# Minibinder mutations against a serine/threonine protein phosphatase

The target was a serine/threonine protein phosphatase, possibly a single domain of it. Its binding site combined a short helix, exposed strand edges, several charged side chains and the C-terminal tail.

Target sequence: MPPESWIEHRRPGDRERLGWIRPDGDGFVAHDALGREATGTVDWLTAEEALEERGLHWLADLYQLDLPDGTRERVRIVEVTPERVVVKVDDFGAVDVVTASYVLPFPAPDTLRPFEGDASTFEGGLLPA

Starting binder, 83 residues: SKYIEDGVDEDFEELKERGVKFIKLVPEDPNVKPPLIFKYDENGELEVFLIVEKDGNIKVYDIKSVQELKDIAEEYGLELYIN

Predicted structure:
Amino acid sequence: MPPESWIEHRRPGDRERLGWIRPDGDGFVAHDALGREATGTVDWLTAEEALEERGLHWLADLYQLDLPDGTRERVRIVEVTPERVVVKVDDFGAVDVVTASYVLPFPAPDTLRPFEGDASTFEGGLLPA
Amino acid sequence: SKYIEDGVDEDFEELKERGVKFIKLVPEDPNVKPPLIFKYDENGELEVFLIVEKDGNIKVYDIKSVQELKDIAEEYGLELYIN
């Protein structure tokens, strides 16, 4: 659960929760949708802008998860709540394939990291050619 | 949308073959950007994701078909436009 001192930040308009901003000394630190630090100690406006610029689209990226046995899994994020982050082993686009899932703590642990060599991302309304 | 028929389950590549140029989700608030994500995987296959936050919980949907997209969009009150 996020601490009570963490102030939810929601995008104006759609009200989607982009993350949190917490006081830190004379400034603030932004935490992203996975609860991880997105900035150092900055002013309030900079923290807001960092979260708004990042958005949520990156949650659809590929990730790697380091397992205790020293292996890595290629995973996708399925669910994020204030209590947990749920990931599943990538199915490579297969239909009707069930892959293993892992339940991670919130904030997401450092063992969950972006996957190197992730493919190009296209956002918005245009169907790529 | 005149390119989609109810009860016909198509993948997104089939829409491209029929001349569809874009797919857009529009929430009731016109200032909200659609949460639809298009990616090509390492094999050049099109992947479609929908990210929805509700009551502090975020779900990331891996959308395998046009009908699945329509069903999920309807569940969340998102208007689907395909043109």

All structures and outcomes here came from computational prediction, not experiment. Each mutant was compared with the parent sequence, meaning the best design up to that point. Mutated positions belong to the binder, and target residues are labelled as such.

## Asp29Glu/Leu36Ile/Phe38Leu

Asp29 grazed target Gly13, and Leu36 grazed target Glu123 and Gly124. Phe38 paired its backbone with target Phe122 and lay against target Leu127 and Pro128.

The mutant ranked worse. Glu29 found no stable partner, Ile36 met target Gly125, and Leu38 lay along target residues 125–127 without the backbone pairing. Lys16 and Tyr40 lost hydrogen bonds to the tail, suggesting a looser hold there.

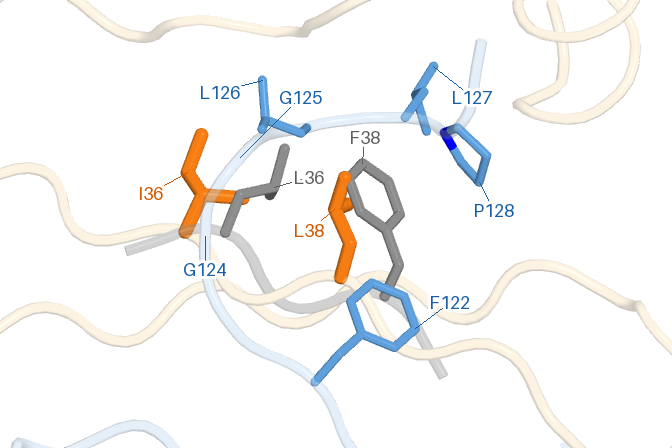
Phe38Leu and Leu36Ile beside target Phe122 and Gly124 through Pro128, with old side chains gray, new ones orange and target residues blue. Here and below, any dashes link polar atoms that lie close in one sampled model; some don't hold up in repeat predictions, and the text doesn't count them.

## Phe38Leu/Lys39Arg/Phe49Leu

Phe38 held the tail, Lys39 formed salt bridges with target Asp61 and Asp118, and Phe49 rested on target Ala60 and Arg76.

The combination was predicted to be neutral. The binder shifted and neither leucine kept a stable contact, but Arg39 retained the bridge to target Asp61. New contacts, including Glu5 with target Arg11, may have compensated.

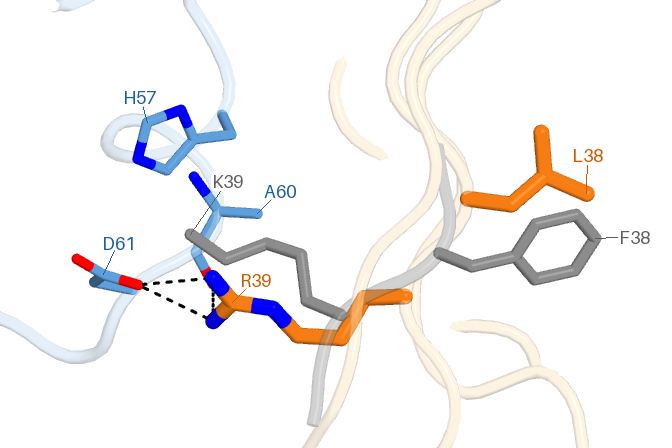
Lys39Arg and Phe38Leu near target His57, Ala60 and Asp61, with the old binder superposed on the new pose.

## Lys39His/Glu53Ser/Asn57His

Lys39 bridged to target Asp61 and Asp118, Glu53 bridged to target Arg10, and Asn57 touched target Thr81.

This mutant ranked far worse. The binder moved, with His39 against target Phe122, Ser53 only brushing target Glu16, and His57 still on target Thr81. Losing salt bridges in separate parts of the site was a plausible cause.

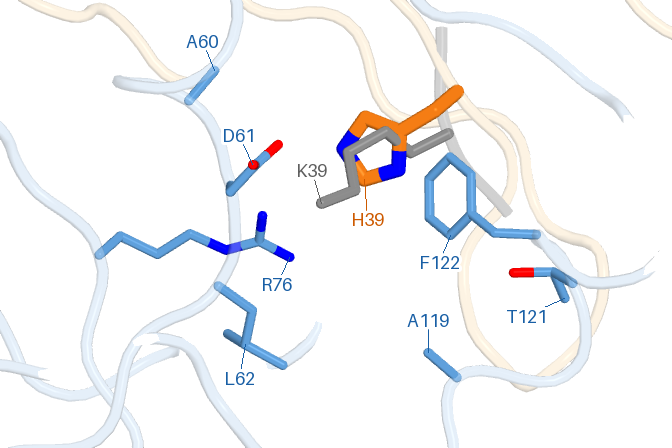
Lys39His among target Asp61, Arg76, Thr121 and Phe122.

## Pro27Ala/Lys33Thr

Neither Pro27, in a loop, nor Lys33, in the second strand, had a lasting target contact.

The pair ranked better and became the parent sequence. Ala27 stayed out of the interface and Thr33 just reached target Arg15. Removing a positive charge near that arginine may have helped, but the contacts offered no clear explanation.

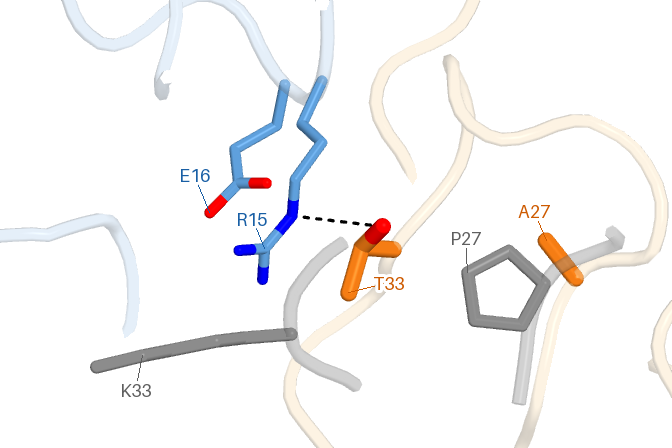
Lys33Thr and Pro27Ala with target Arg15 and Glu16, the old binder superposed on the new pose.

## Lys16Phe/Val20Phe/Val60Phe

Lys16 hydrogen-bonded to the backbone of target Pro128 and Ala129, and Val20 touched target Leu127. Val60 paired with target Val78 and nestled against target Ala60 and Ile77.

The prediction was strongly deleterious, with no reliable binding mode. A phenyl ring may have been too large for the space around Val60, although the other substitutions could also have been responsible.

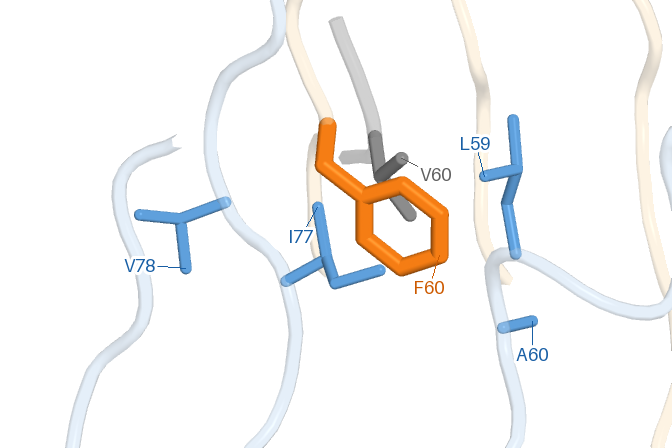
Val60Phe beside target Leu59, Ala60, Ile77 and Val78.

## Asn31His/Leu46Met/Glu53Asp

Asn31 skimmed target Arg15 and Leu46 lay on target Pro128. Glu53 bridged to target Arg10 and hydrogen-bonded to the backbone of target Arg17.

The mutant ranked far worse and could not be placed with confidence. Aspartate keeps the charge but is one carbon shorter, so it may have fallen short of these partners.

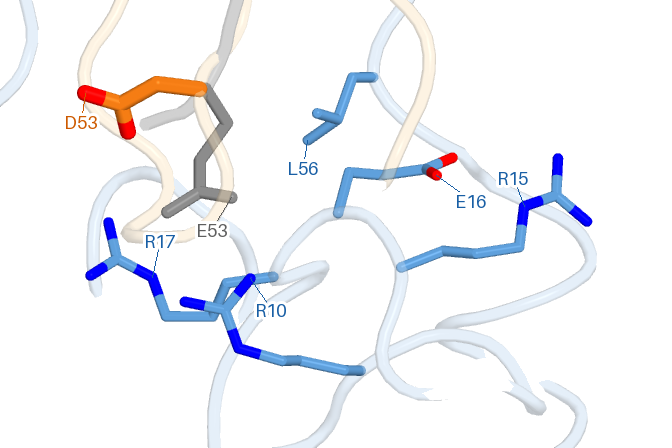
Glu53Asp near target Arg10, Glu16 and Arg17, with the mutant superposed on the parent's pose.

## Val20Asn/Glu47Phe

Val20 sat against target Leu127, and Glu47 formed a salt bridge with target Arg76.

These mutations were predicted to be deleterious. In a shifted pose, Asn20 touched target Leu126 and Phe47 reached target Phe92 and Gly93. Lys21 lost its backbone pairing with target Leu127, so a polar residue at position 20 may have unsettled the hydrophobic tail.

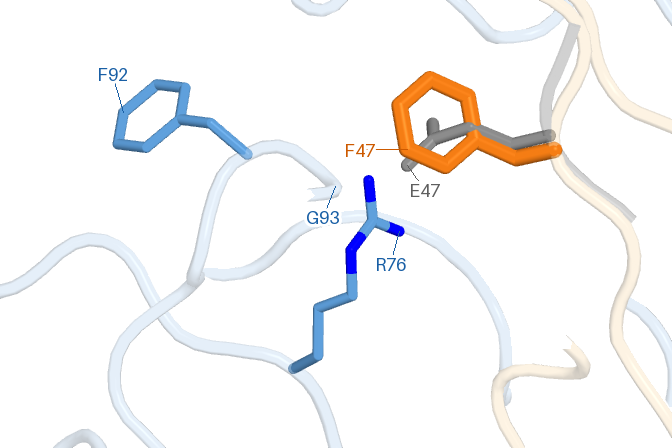
Glu47Phe with target Arg76, Phe92 and Gly93.

## Lys16Ala/Pro35Thr/Ser65Lys

Lys16 bonded to the end of the target's tail, Pro35 lightly touched target Leu56 and Phe122, and Ser65 had no stable partner.

The set was predicted to be beneficial and was carried forward. Ala16 and Lys65 made no lasting contacts, while Thr35 hydrogen-bonded to target Glu16 and Leu36 gained backbone pairing with target Gly124. Replacing proline frees a backbone NH and may have made the strand more regular. The Lys16 bonds appeared dispensable.

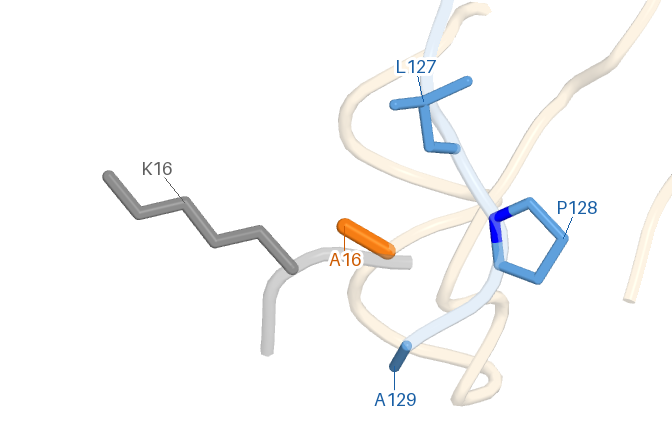
Lys16Ala beside target Leu127, Pro128 and Ala129.

## Lys39Leu/Asn57Leu

Lys39 bridged to target Asp61 and Asp118 and bonded to the backbone of target Ala60. Asn57 rested on target Thr81.

The mutant ranked worse. Leu57 added contact with target Glu79, but Leu39 engaged nothing consistently. This acidic patch probably needed a long, positive side chain, consistent with the earlier arginine and histidine mutants.

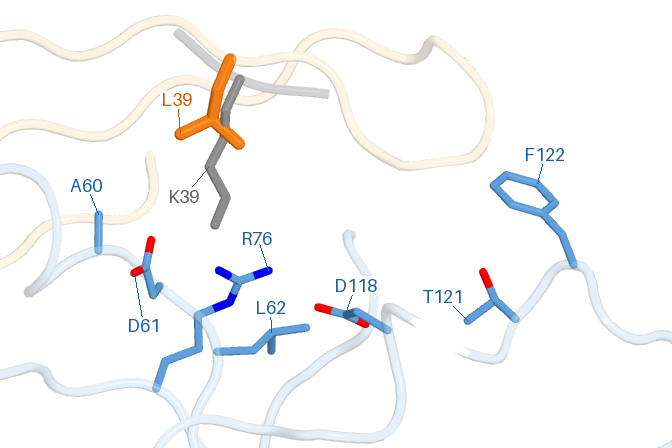
Lys39Leu near target Ala60, Asp61, Arg76 and Asp118.

## Glu42Lys/Ile51Lys/Glu53Asp

Glu42 and Glu53 formed salt bridges with target Arg74 and Arg10, respectively. Ile51 packed against target Leu56 and Leu59.

This combination ranked far worse and yielded no dependable complex. Placing a charge against the leucines and again shortening Glu53 were both plausible causes, but their effects could not be separated.

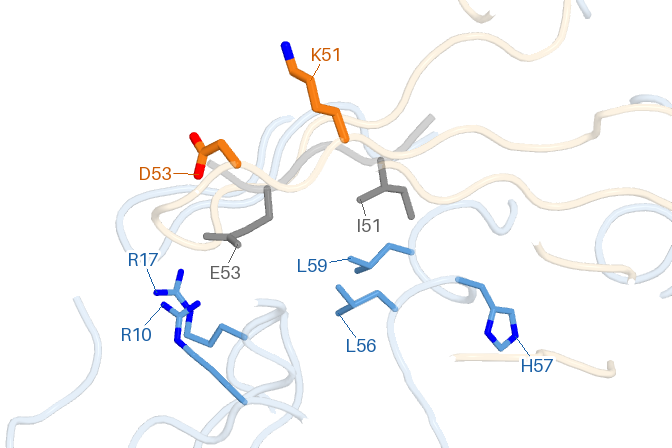
Ile51Lys and Glu53Asp near target Arg10, Arg17, Leu56 and Leu59.

## Leu36Gln/Lys59Glu

Leu36 paired its backbone with target Gly124, and Lys59 lay against target Glu79.

The predicted effect was deleterious. Gln36 preserved the pairing, whereas Glu59 placed a negative charge beside target Glu79. Repulsion there was the likelier explanation.

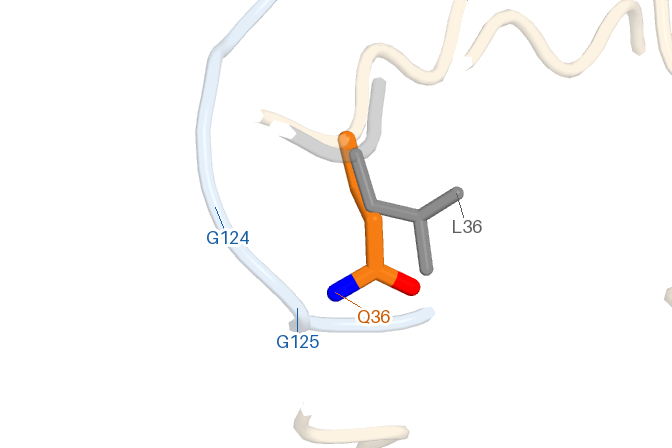
Leu36Gln beside target Gly124 and Gly125.

## Thr35Phe/Leu36Met/Phe49Leu

Thr35 hydrogen-bonded to target Glu16, Leu36 paired with target Gly124, and Phe49 covered target Ala60 and Arg76.

The mutant ranked far worse. The binder was displaced, none of the new residues held a stable contact, and Lys39 lost its bridge to target Asp61. Phe49Leu had appeared in a neutral mutant, so suspicion fell more on the second-strand changes, particularly the loss of the threonine hydroxyl.

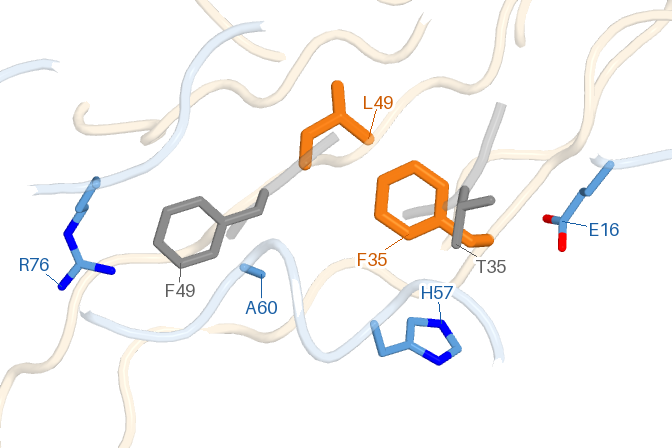
Thr35Phe and Phe49Leu with target Glu16, His57, Ala60 and Arg76.

## Ile37Gln/Glu53Ala/Val60Thr

Ile37 leaned on target His57, Glu53 bridged to target Arg10, and Val60 met target Ile77 and Val78.

These changes were predicted to be strongly deleterious, leaving the binder's placement unresolved. They removed a salt bridge and made hydrophobic contact residues polar, and any of these could have destabilized the interface.

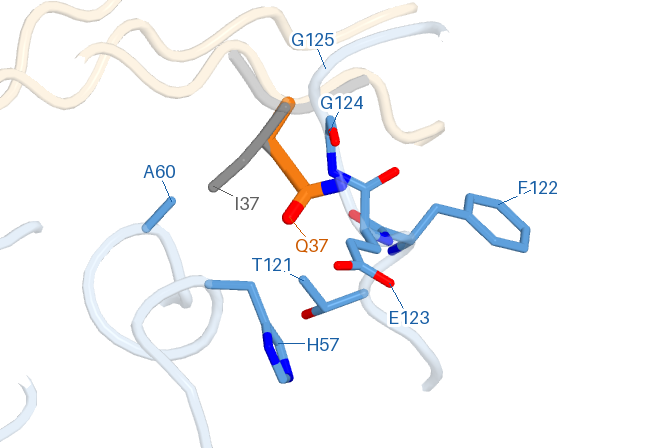
Ile37Gln near target His57, Ala60 and Phe122, with the mutant superposed on the parent's pose.

## Ile37Val/Phe38Val/Glu42Lys

Ile37 touched target His57, Phe38 touched target Leu126, and Glu42 bridged to target Arg74.

The mutant ranked better and became the parent sequence. Val37 contacted target His57, Ala60 and Phe122. Val38 touched target Gly125 and paired its backbone with target Glu123, while Leu36 lost its pairing. Small, β-branched valines favor strands and may have seated this one more closely. The gain came even though Lys42 faced the like charge of target Arg74.

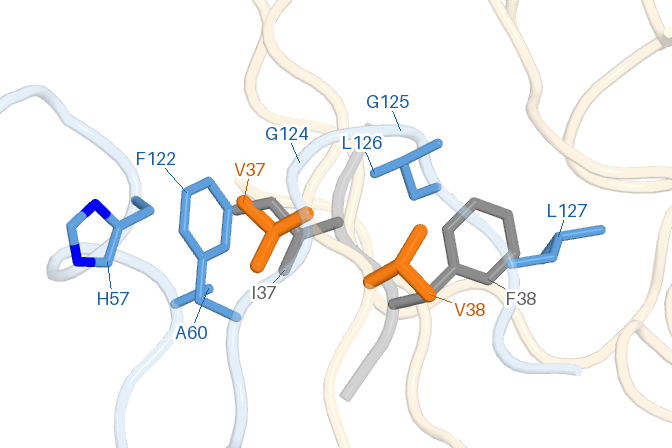
Phe38Val and Ile37Val among target His57, Ala60, Phe122 and Gly124 through Leu127.

## Phe22Leu/Lys59Arg

Phe22 rested on target Leu126, and Lys59 only brushed target Val78 and Glu79.

The ranking was essentially unchanged. Both replacements kept the same contacts, suggesting that position 22 did not need an aromatic ring.

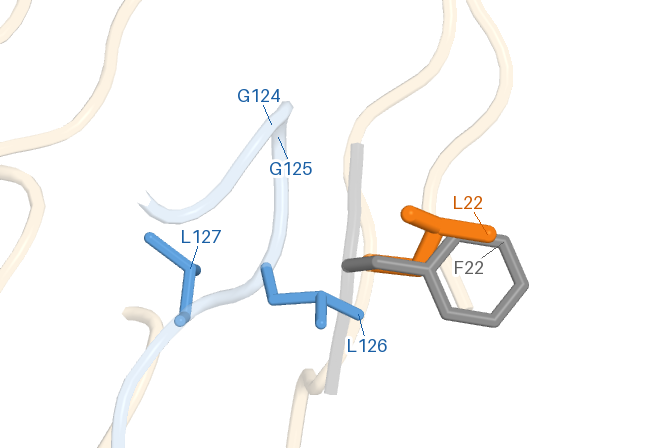
Phe22Leu beside target Gly124 through Leu127.

## Tyr40Ala/Glu47Lys/Lys64Ala

Tyr40 lay on target Pro128, Glu47 bridged to target Arg76, and Lys64 grazed target Gly93.

This set was predicted to be neutral. Ala40 made only glancing contacts around target Thr121, and Lys47 and Ala64 had no stable partners. The Glu47 bridge therefore seemed expendable, though loss of the repulsion between Asp62 and target Asp91 may have offset a cost.

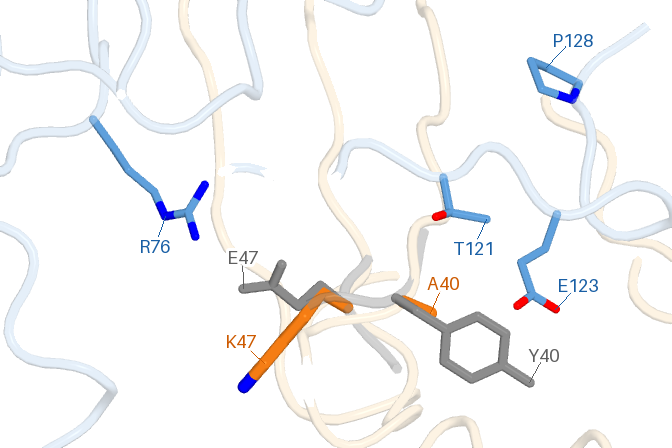
Tyr40Ala and Glu47Lys with target Arg76, Thr121, Glu123 and Pro128.

## Leu15Met/Thr33Ile/Leu46Ile

Leu15, Thr33 and Leu46 touched target Leu127, Glu16 and Pro128, respectively.

The mutant ranked level with the parent sequence. Met15 and Ile46 lost their tail contacts, while Ile33 extended to target Arg15 and Glu53 gained a bridge to target Arg17. Gains and losses may have balanced.

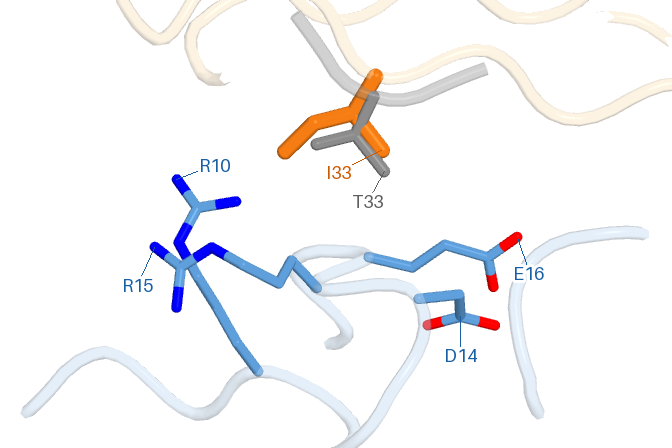
Thr33Ile near target Arg10, Asp14, Arg15 and Glu16.

## Phe12His/Thr33Met/Ile58Leu

Phe12 skimmed target Leu127 and Thr33 touched target Glu16. Ile58 packed against target Leu59 and paired with target Val80.

The result ranked worse. The binder shifted, His12 lost contact, Met33 reached target Arg15, and Leu58 kept its pairing while adding packing against target Val80. These contacts did not readily explain the decline.

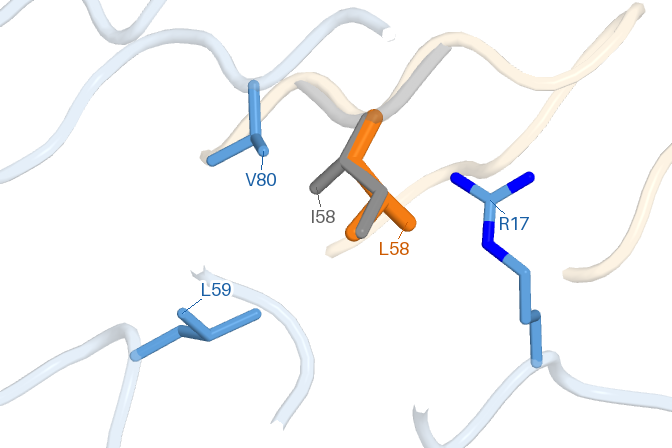
Ile58Leu with target Arg17, Leu59 and Val80.

## The resulting design and what the target favors

The best design was Lys16Ala/Pro27Ala/Lys33Thr/Pro35Thr/Ile37Val/Phe38Val/Glu42Lys/Ser65Lys. It ranked far better than the start, with a confidently predicted interface.

Final sequence: SKYIEDGVDEDFEELAERGVKFIKLVAEDPNVTPTLVVKYDKNGELEVFLIVEKDGNIKVYDIKKVQELKDIAEEYGLELYIN

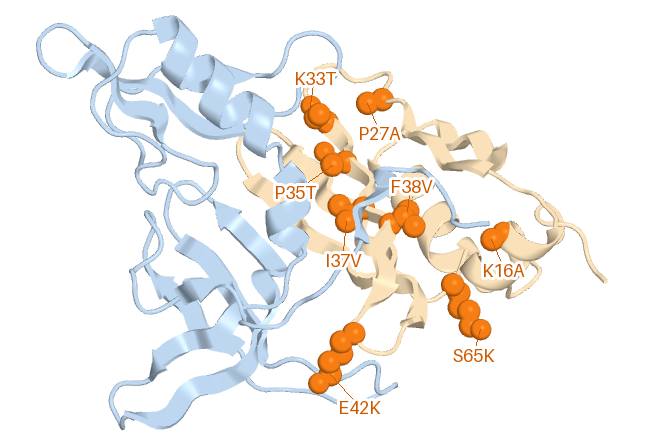
The final complex, with the target pale blue, the binder pale orange and side chains differing from the start as orange spheres.

The predictions favored an interface built on backbone pairing: binder Lys21, Ile23 and Val38 with the target's C-terminal stretch, and binder Ile58 and Val60 with target Val80 and Val78. Hydrophobic side chains suited binder position 20 against target Leu127, position 51 against the target helix, and position 60 against the target strand. Valines at 37 and 38 fitted well, as did a hydrogen-bonding threonine at 35.

Among the binder's charges, the predictions favored lysine or arginine at 39 for target Asp61, and glutamate at 53 for target Arg10. Every mutant lacking Glu53 ranked far worse, although all carried other mutations too. The salt bridges from positions 42 and 47 appeared optional.

The changes to avoid, judged from these combined mutants, were shortening Glu53, neutralizing Lys39, placing bulk at 35 or 60, making positions 20, 37, 51 or 60 polar, and putting an acid at 59 opposite target Glu79.